The binder covers a two-part surface on quinol monooxygenase YgiN from Alphaproteobacteria: an exposed strand near the end of the target chain and the helical patch beside it.

Target sequence: MYAVCVKFEIAAGQMAAFLPLVRTNAAASVRDEVGCHRFDVLTDATKPGQVFLYELYDDCAAFDVHLTTPHFHVFDDATNAMIVGKHLDLWDTVTP

Starting minibinder, 88 residues: EIVIDKDKEGFLVELPEEGKYVVAYKDGDRPIFEIFNKKGNSLMEMSYSNKFTEEEFKEKFVFFISVYFPDQEKVKEKIKKAKFKIKR

This is the structural model for those sequences.
Amino acid sequence: MYAVCVKFEIAAGQMAAFLPLVRTNAAASVRDEVGCHRFDVLTDATKPGQVFLYELYDDCAAFDVHLTTPHFHVFDDATNAMIVGKHLDLWDTVTP
Amino acid sequence: EIVIDKDKEGFLVELPEEGKYVVAYKDGDRPIFEIFNKKGNSLMEMSYSNKFTEEEFKEKFVFFISVYFPDQEKVKEKIKKAKFKIKR
Repeated sequence: MYAVCVKFEIAAGQMAAFLPLVRTNAAASVRDEVGCHRFDVLTDATKPGQVFLYELYDDCAAFDVHLTTPHFHVFDDATNAMIVGKHLDLWDTVTP
Repeated sequence: EIVIDKDKEGFLVELPEEGKYVVAYKDGDRPIFEIFNKKGNSLMEMSYSNKFTEEEFKEKFVFFISVYFPDQEKVKEKIKKAKFKIKR
């Protein structure tokens, strides 16, 4: 399993618009990508403007496929202006 | 223009029409790709735990550019031709 941890910092006032878009991408990823096994969207009331994603894929190549999908590009195009910062931390080993 | 950081053996790619520059380097064994605005603020960082060969690193960087800057064909060609030396 290949883990992708994403932290977003969302511009002030953009959270309500951002969350439906990322939830749509998450659902499409699990539904339409055979190599995507999990896509959690995490928020915390004490961390306004922050969104965390926990994603699980078969391997690095399966994540590369995700980045080529239409649903990712729709999400990326729609949200680019809402995002102040984005940090992806990619892990090649998951031990349950 | 591709610039190699002698301390980390990487690429720096200027995208003036985008108002951005992109850096690819290694921090120890960890490959890192990072997008900055022209003021030097980090907009995005992608940090791998994988160990890449020089060719895998270049291929991943070309792929990264293809995903986030799809119209930058000349930049992709320059990366493919560039020699990247991993610091030892």

Every structure and every effect on binding described here is computed rather than measured.

The binder's fourth strand pairs with target Lys86, Leu88 and Leu90, while its first helix lies against target Asp64, Leu67, Thr68 and Phe72. Each step swaps binder residues in the current lead, the best design so far, beginning with the starting sequence.

Problem: What happens on swapping methionine 46 to glutamate in the fourth strand?

Solution: Predicted affinity holds steady, so the swap is dropped. Met46 rests against target Leu88 and Leu90, whereas the charged glutamate reaches only Leu88. Other contacts come and go, and the interface appears to tolerate this loss of hydrophobic packing.

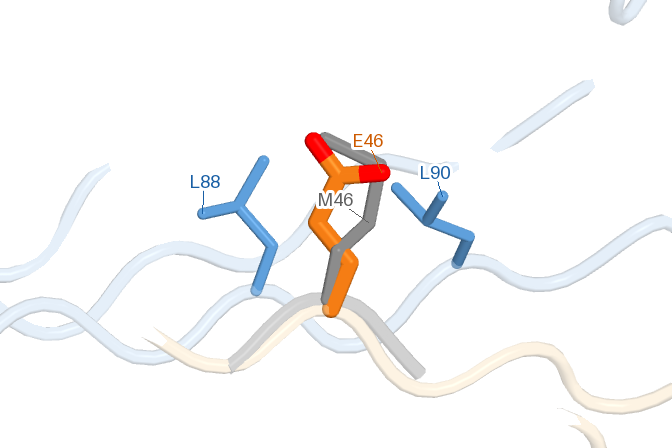
Methionine 46 to glutamate beside target Leu88 and Leu90, with the old side chain gray, the new one orange and target residues blue. Each close-up shows one of several predicted models, with close polar atoms joined by dashes; the discussion ignores those that don't recur across predictions.

Problem: How does the design respond to glutamate 45 to tryptophan, on the same strand?

Solution: The predicted effect is neutral, and the current lead stays. Tryptophan keeps the backbone pairing and still touches target His87, but lacks glutamate's hydrogen bond to it. A new contact between binder Met46 and target Phe63 may help compensate.

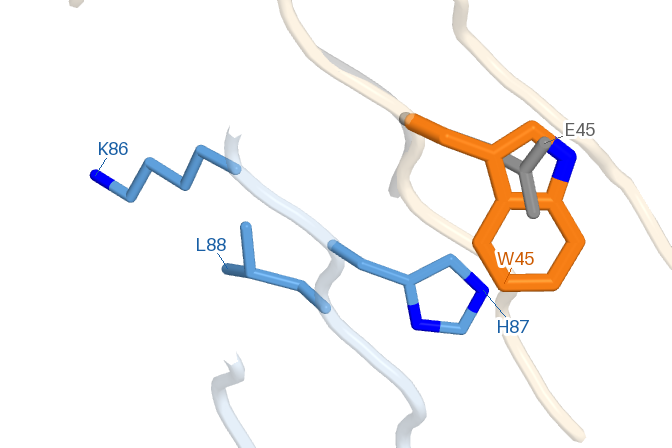
Glutamate 45 to tryptophan, with target Lys86, His87 and Leu88.

Problem: What about glutamate 45 to histidine?

Solution: Predicted affinity is about the same, and Glu45 remains. This ring also touches target His87 without hydrogen bonding to it. The backbone bonds to target Lys86 and Leu88 persist, which may explain the tolerance.

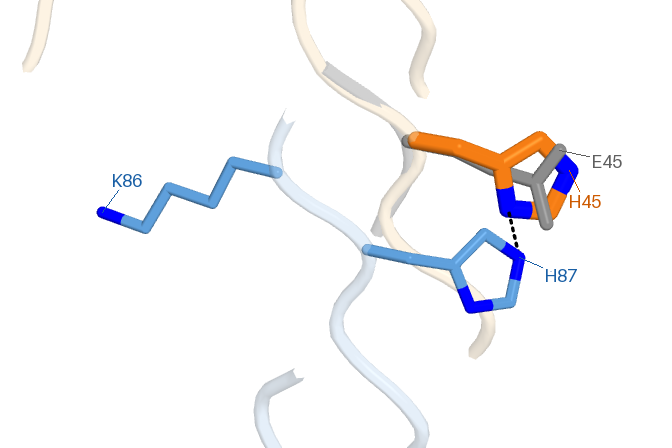
Glutamate 45 to histidine, near target Lys86 and His87.

Problem: What follows from methionine 44 to tyrosine, one position earlier?

Solution: Predicted affinity falls, so Met44 stays. Both side chains lie against target Lys86 and Leu88, and the rigid ring may fit less comfortably than flexible methionine. Binder Asn50 loses its hydrogen bond to target Tyr2, but that also happens in neutral steps.

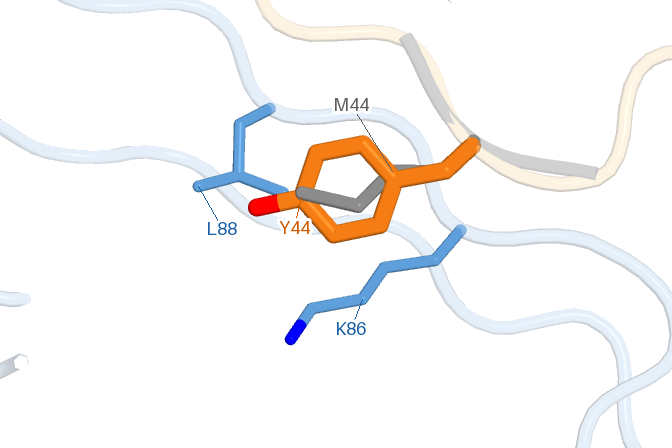
Methionine 44 to tyrosine, beside target Lys86 and Leu88.

Problem: This step combines glutamate 45 to aspartate with serine 47 to alanine, both in the strand. What is the result?

Solution: The variant is a better predicted binder and becomes the current lead. The shorter aspartate retains the hydrogen bond to target His87, and alanine retains the backbone bonds to target Leu88 and Leu90. Binder Ser49 and Asn50 each lose a hydrogen bond, so the contacts do not explain the gain, and neither swap can claim it alone.

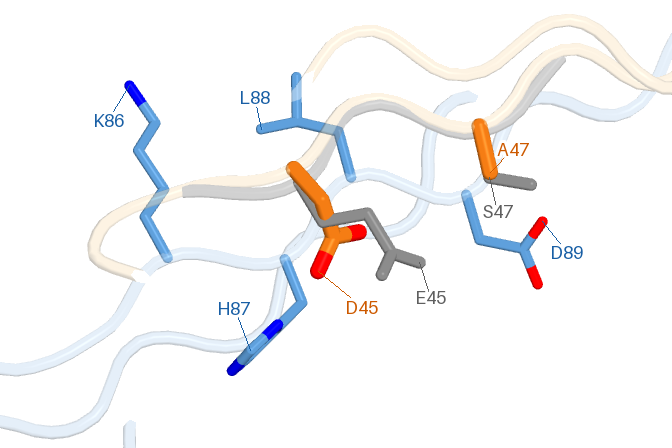
Glutamate 45 to aspartate and serine 47 to alanine, along target Lys86 through Asp89.

Problem: Take leucine 43 to isoleucine and aspartate 45 to glutamate in the strand, plus lysine 60 to serine in the helix. How do they fare?

Solution: The predicted effect is strongly negative, and all are discarded. Positions 43 and 45 keep their contacts, but serine cannot replace the salt bridge from Lys60 to target Asp64. That loss is a plausible cause, though it is not tested alone.

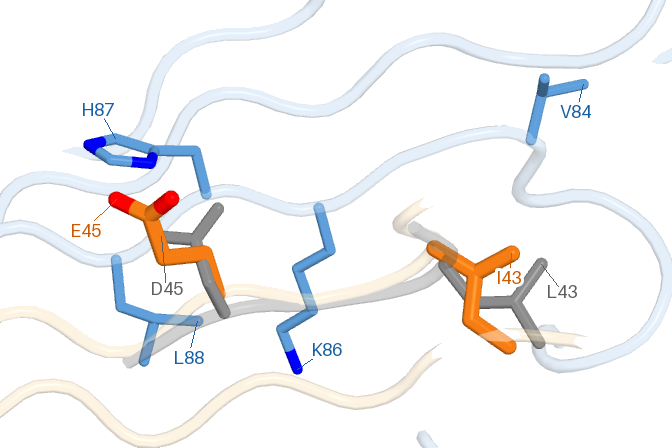
Aspartate 45 to glutamate and leucine 43 to isoleucine, with target Val84, Lys86, His87 and Leu88.

Problem: What comes of asparagine 50 to valine, in the loop after the strand, with lysine 60 to serine and valine 67 to alanine in the helix?

Solution: Predicted affinity falls steeply, leaving the current lead in place. Beforehand, Asn50 only grazes the target, Lys60 pairs with target Asp64, and Val67 meets target Leu67 and Phe72. The variant cannot be placed reliably, perhaps because the helix gives up both charge and hydrophobic bulk.

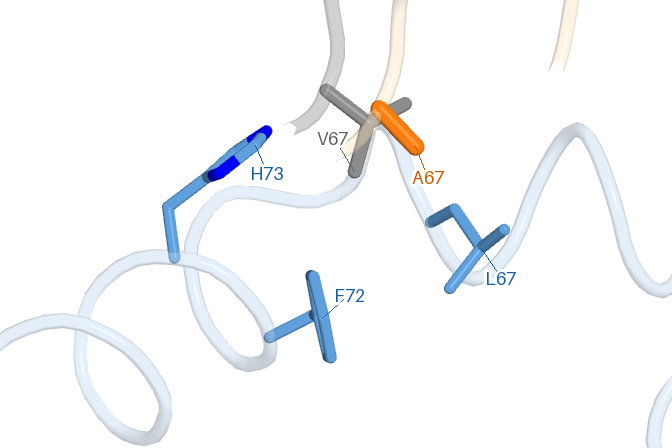
Valine 67 to alanine, near target Leu67, Phe72 and His73.

Problem: What does valine 67 to proline do on its own?

Solution: It gives a far poorer predicted binder and is rejected. No dependable arrangement of the complex emerges. Proline lacks the backbone hydrogen that helices rely on, so it probably distorts the segment facing target Leu67 and Phe72.

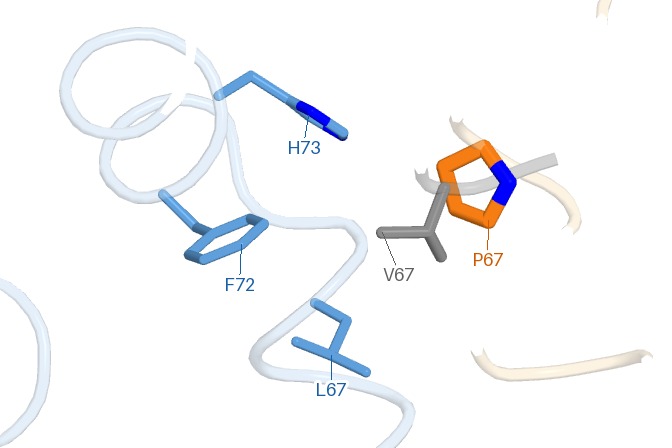
Valine 67 to proline, with target Leu67, Phe72 and His73.

Problem: At the strand's end, what is the effect of serine 49 to tyrosine?

Solution: Predicted affinity hardly moves, and the current lead is unchanged. Serine's side chain hydrogen bonds to the backbone of target Leu90 and Asp92. Tyrosine instead pairs with Leu90 through its own backbone and leans on target Leu90 and Trp91, apparently an even trade.

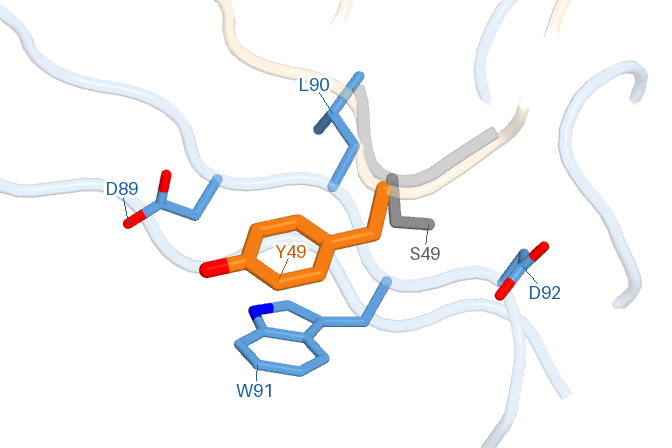
Serine 49 to tyrosine, alongside target Asp89 through Asp92.

Problem: How do aspartate 45 to alanine and tyrosine 48 to arginine act together in the strand?

Solution: Predicted affinity is much lower, so neither is kept. Alanine preserves the backbone pairing but loses all contact with target His87. Arginine still touches target Leu90, setting a charge against a hydrophobic residue where a ring used to lie. Either change could be responsible.

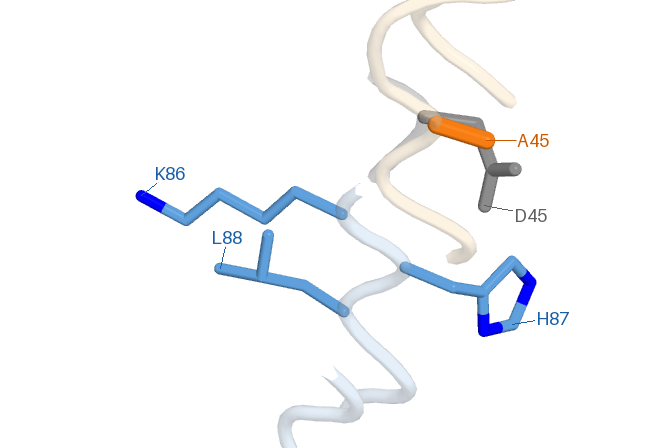
Aspartate 45 to alanine, opposite target Lys86, His87 and Leu88.

Problem: Consider phenylalanine 11 to tyrosine in the first strand, serine 49 to tyrosine in the fourth, and valine 67 to isoleucine in the helix. What happens?

Solution: Predicted affinity rises, and all three swaps carry forward. Position 11 has no lasting target contact before or after. Tyr49 lies against target Asp89, Leu90 and Trp91, while Ile67 keeps target Leu67 but leaves Phe72. Binder Arg30 loses a salt bridge to target Asp89, and binder Phe63 parts from target Leu67. Since Tyr49 alone is neutral, the gain seems to need at least one of its companions.

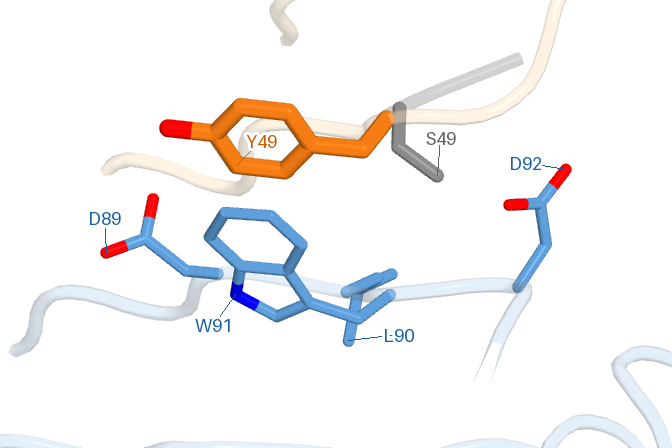
Serine 49 to tyrosine, with target Asp89, Leu90, Trp91 and Asp92.

Problem: What results from leucine 43 to histidine and tyrosine 49 to tryptophan in the strand, with phenylalanine 63 to leucine in the helix?

Solution: This is a much poorer predicted binder, and the current lead stands. The old residues contact both ends of the target strand as well as target Asp64 and Thr68. The variant's placement is too uncertain to show which swap matters.

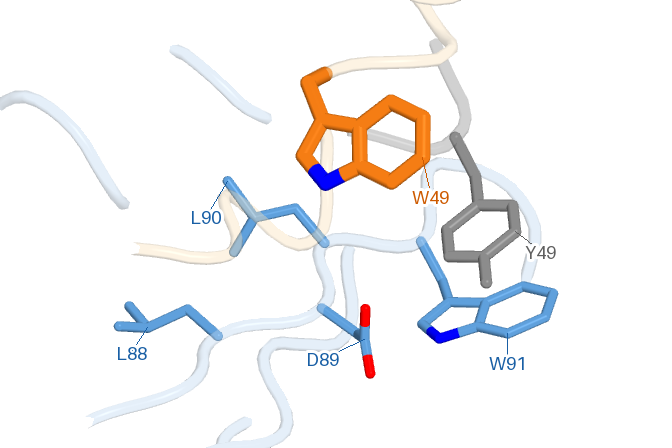
Tyrosine 49 to tryptophan, overlaid on the earlier design's pose beside target Leu88 through Trp91.

Problem: How does the binder fare with leucine 43 to phenylalanine, methionine 44 to serine and asparagine 50 to methionine?

Solution: Predicted affinity falls sharply, and none is retained. In the current lead, Leu43 and Met44 engage target Lys86, and Asn50 touches target Asp92. The variant has no trustworthy docked position. Serine may be too small to replace methionine's packing, but the swaps cannot be separated.

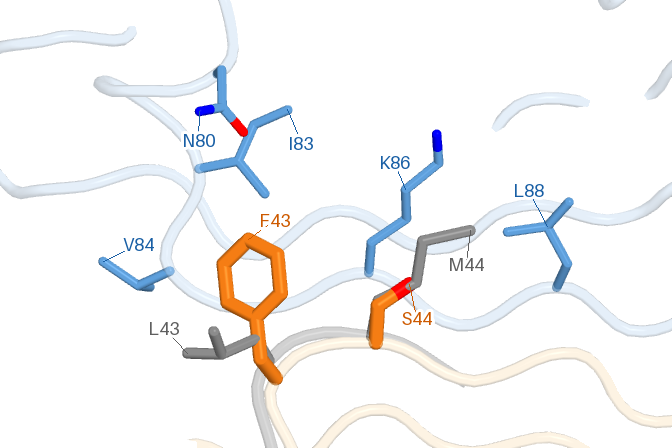
Leucine 43 to phenylalanine and methionine 44 to serine, near target Ile83, Val84, Lys86 and Leu88.

Problem: In the loop, what does asparagine 50 to glutamine do?

Solution: The predicted effect is positive, making this the current lead. Asparagine touches only target Asp92. Glutamine keeps that contact and also meets target Tyr2, forming a hydrogen bond with it. Its extra methylene probably brings the amide within reach.

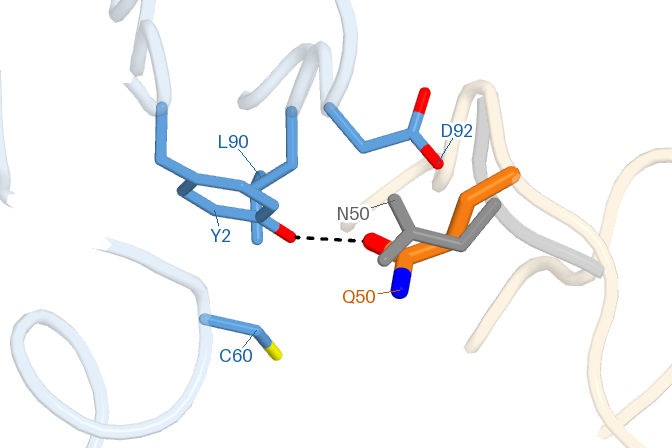
Asparagine 50 to glutamine, among target Tyr2, Cys60, Leu90 and Asp92.

Problem: What is the outcome of alanine 47 to glutamate with glutamine 50 to tyrosine?

Solution: Predicted affinity is lower, so both are dropped. Tyrosine reproduces glutamine's contacts, but glutamate sits close to target Asp89, where the like charges may repel. Binder Tyr49 also stops packing against target Leu90, and binder Tyr68 leaves target Phe72.

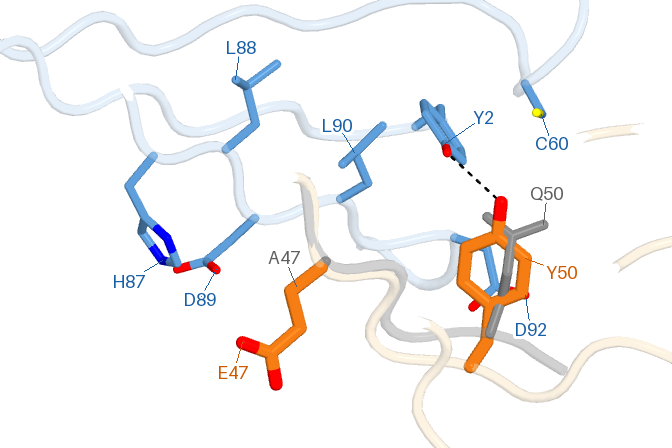
Glutamine 50 to tyrosine and alanine 47 to glutamate, with target Tyr2, Asp89 and Asp92.

Problem: How do tyrosine 49 to arginine in the strand and lysine 60 to arginine in the helix compare with the current lead?

Solution: The predicted effect is negative, and neither carries forward. Arg49 keeps tyrosine's contacts and adds a salt bridge to target Asp89, while Arg60 preserves the one to target Asp64. Binder Phe63 shifts from target Thr68 to Leu67. These contacts offer no clear reason for the decline.

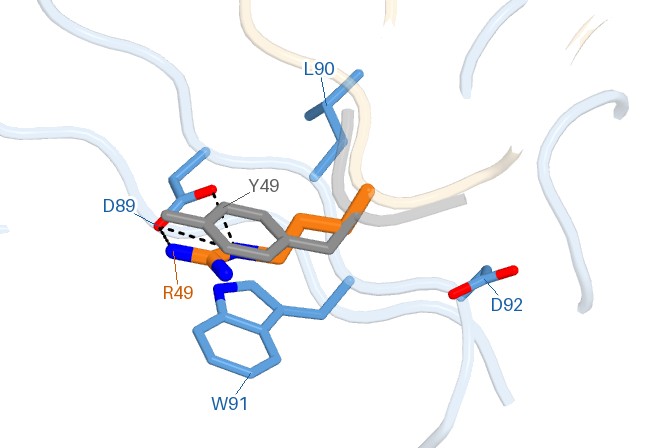
Tyrosine 49 to arginine, beside target Asp89 through Asp92.

Problem: What follows from alanine 47 to valine with glutamine 50 to isoleucine?

Solution: Predicted affinity falls, and the swaps are set aside. Valine adds contact with target His87, and binder Tyr49 gains a hydrogen bond to target Asp89. Isoleucine still touches target Tyr2 and Asp92 but cannot hydrogen bond to Tyr2, which may outweigh those gains.

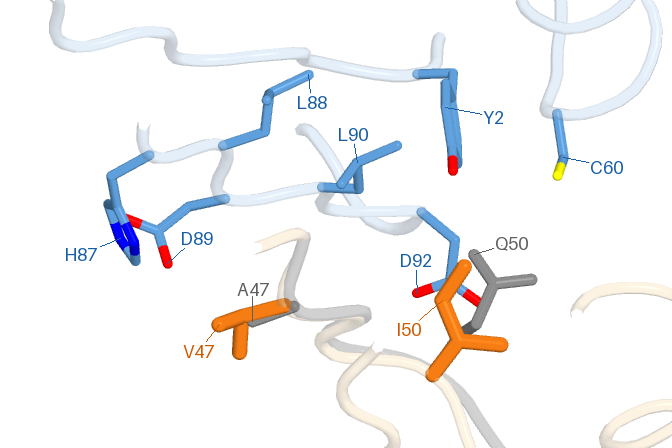
Alanine 47 to valine and glutamine 50 to isoleucine, with target Tyr2, His87, Asp89 and Asp92.

The best design overall is a far better predicted binder than the start, and its interface is modelled with confidence. It carries Tyr11, Asp45, Ala47, Tyr49, Gln50 and Ile67.

Final sequence: EIVIDKDKEGYLVELPEEGKYVVAYKDGDRPIFEIFNKKGNSLMDMAYYQKFTEEEFKEKFVFFISIYFPDQEKVKEKIKKAKFKIKR

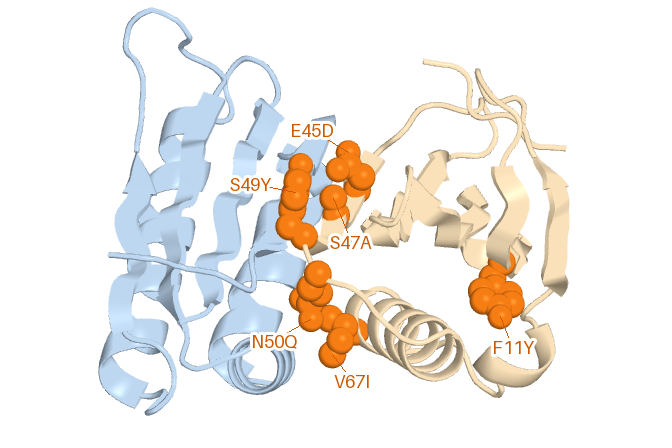
The whole final complex, with the target pale blue, the binder pale orange and side chains that differ from the start as orange spheres.

The predictions favor a binder strand, positions 43 to 49, whose backbone pairs with target Lys86, Leu88 and Leu90. Binder Met44, Met46 and Tyr48 cover those leucines, although position 46 tolerates glutamate. A short acid at 45, bonded to target His87, does well together with a small residue at 47. Tyrosine at 49 covers target Trp91 and is favored in company with binder Tyr11 and Ile67. The clearest single gain is at 50, from a polar side chain long enough to hydrogen bond to target Tyr2. On the helix, the favored design keeps lysine at 60 for target Asp64 and hydrophobic or aromatic side chains at 63, 67 and 68 for target Thr68, Leu67 and Phe72.

The predictions argue directly against proline at 67 and tyrosine at 44. From combined swaps, and so less certainly, they also discourage removing the charge at 60, shrinking 44, 63 or 67, pairing alanine at 45 with arginine at 48, using arginine at both 49 and 60, placing an acid at 47 beside target Asp89, and making 50 nonpolar.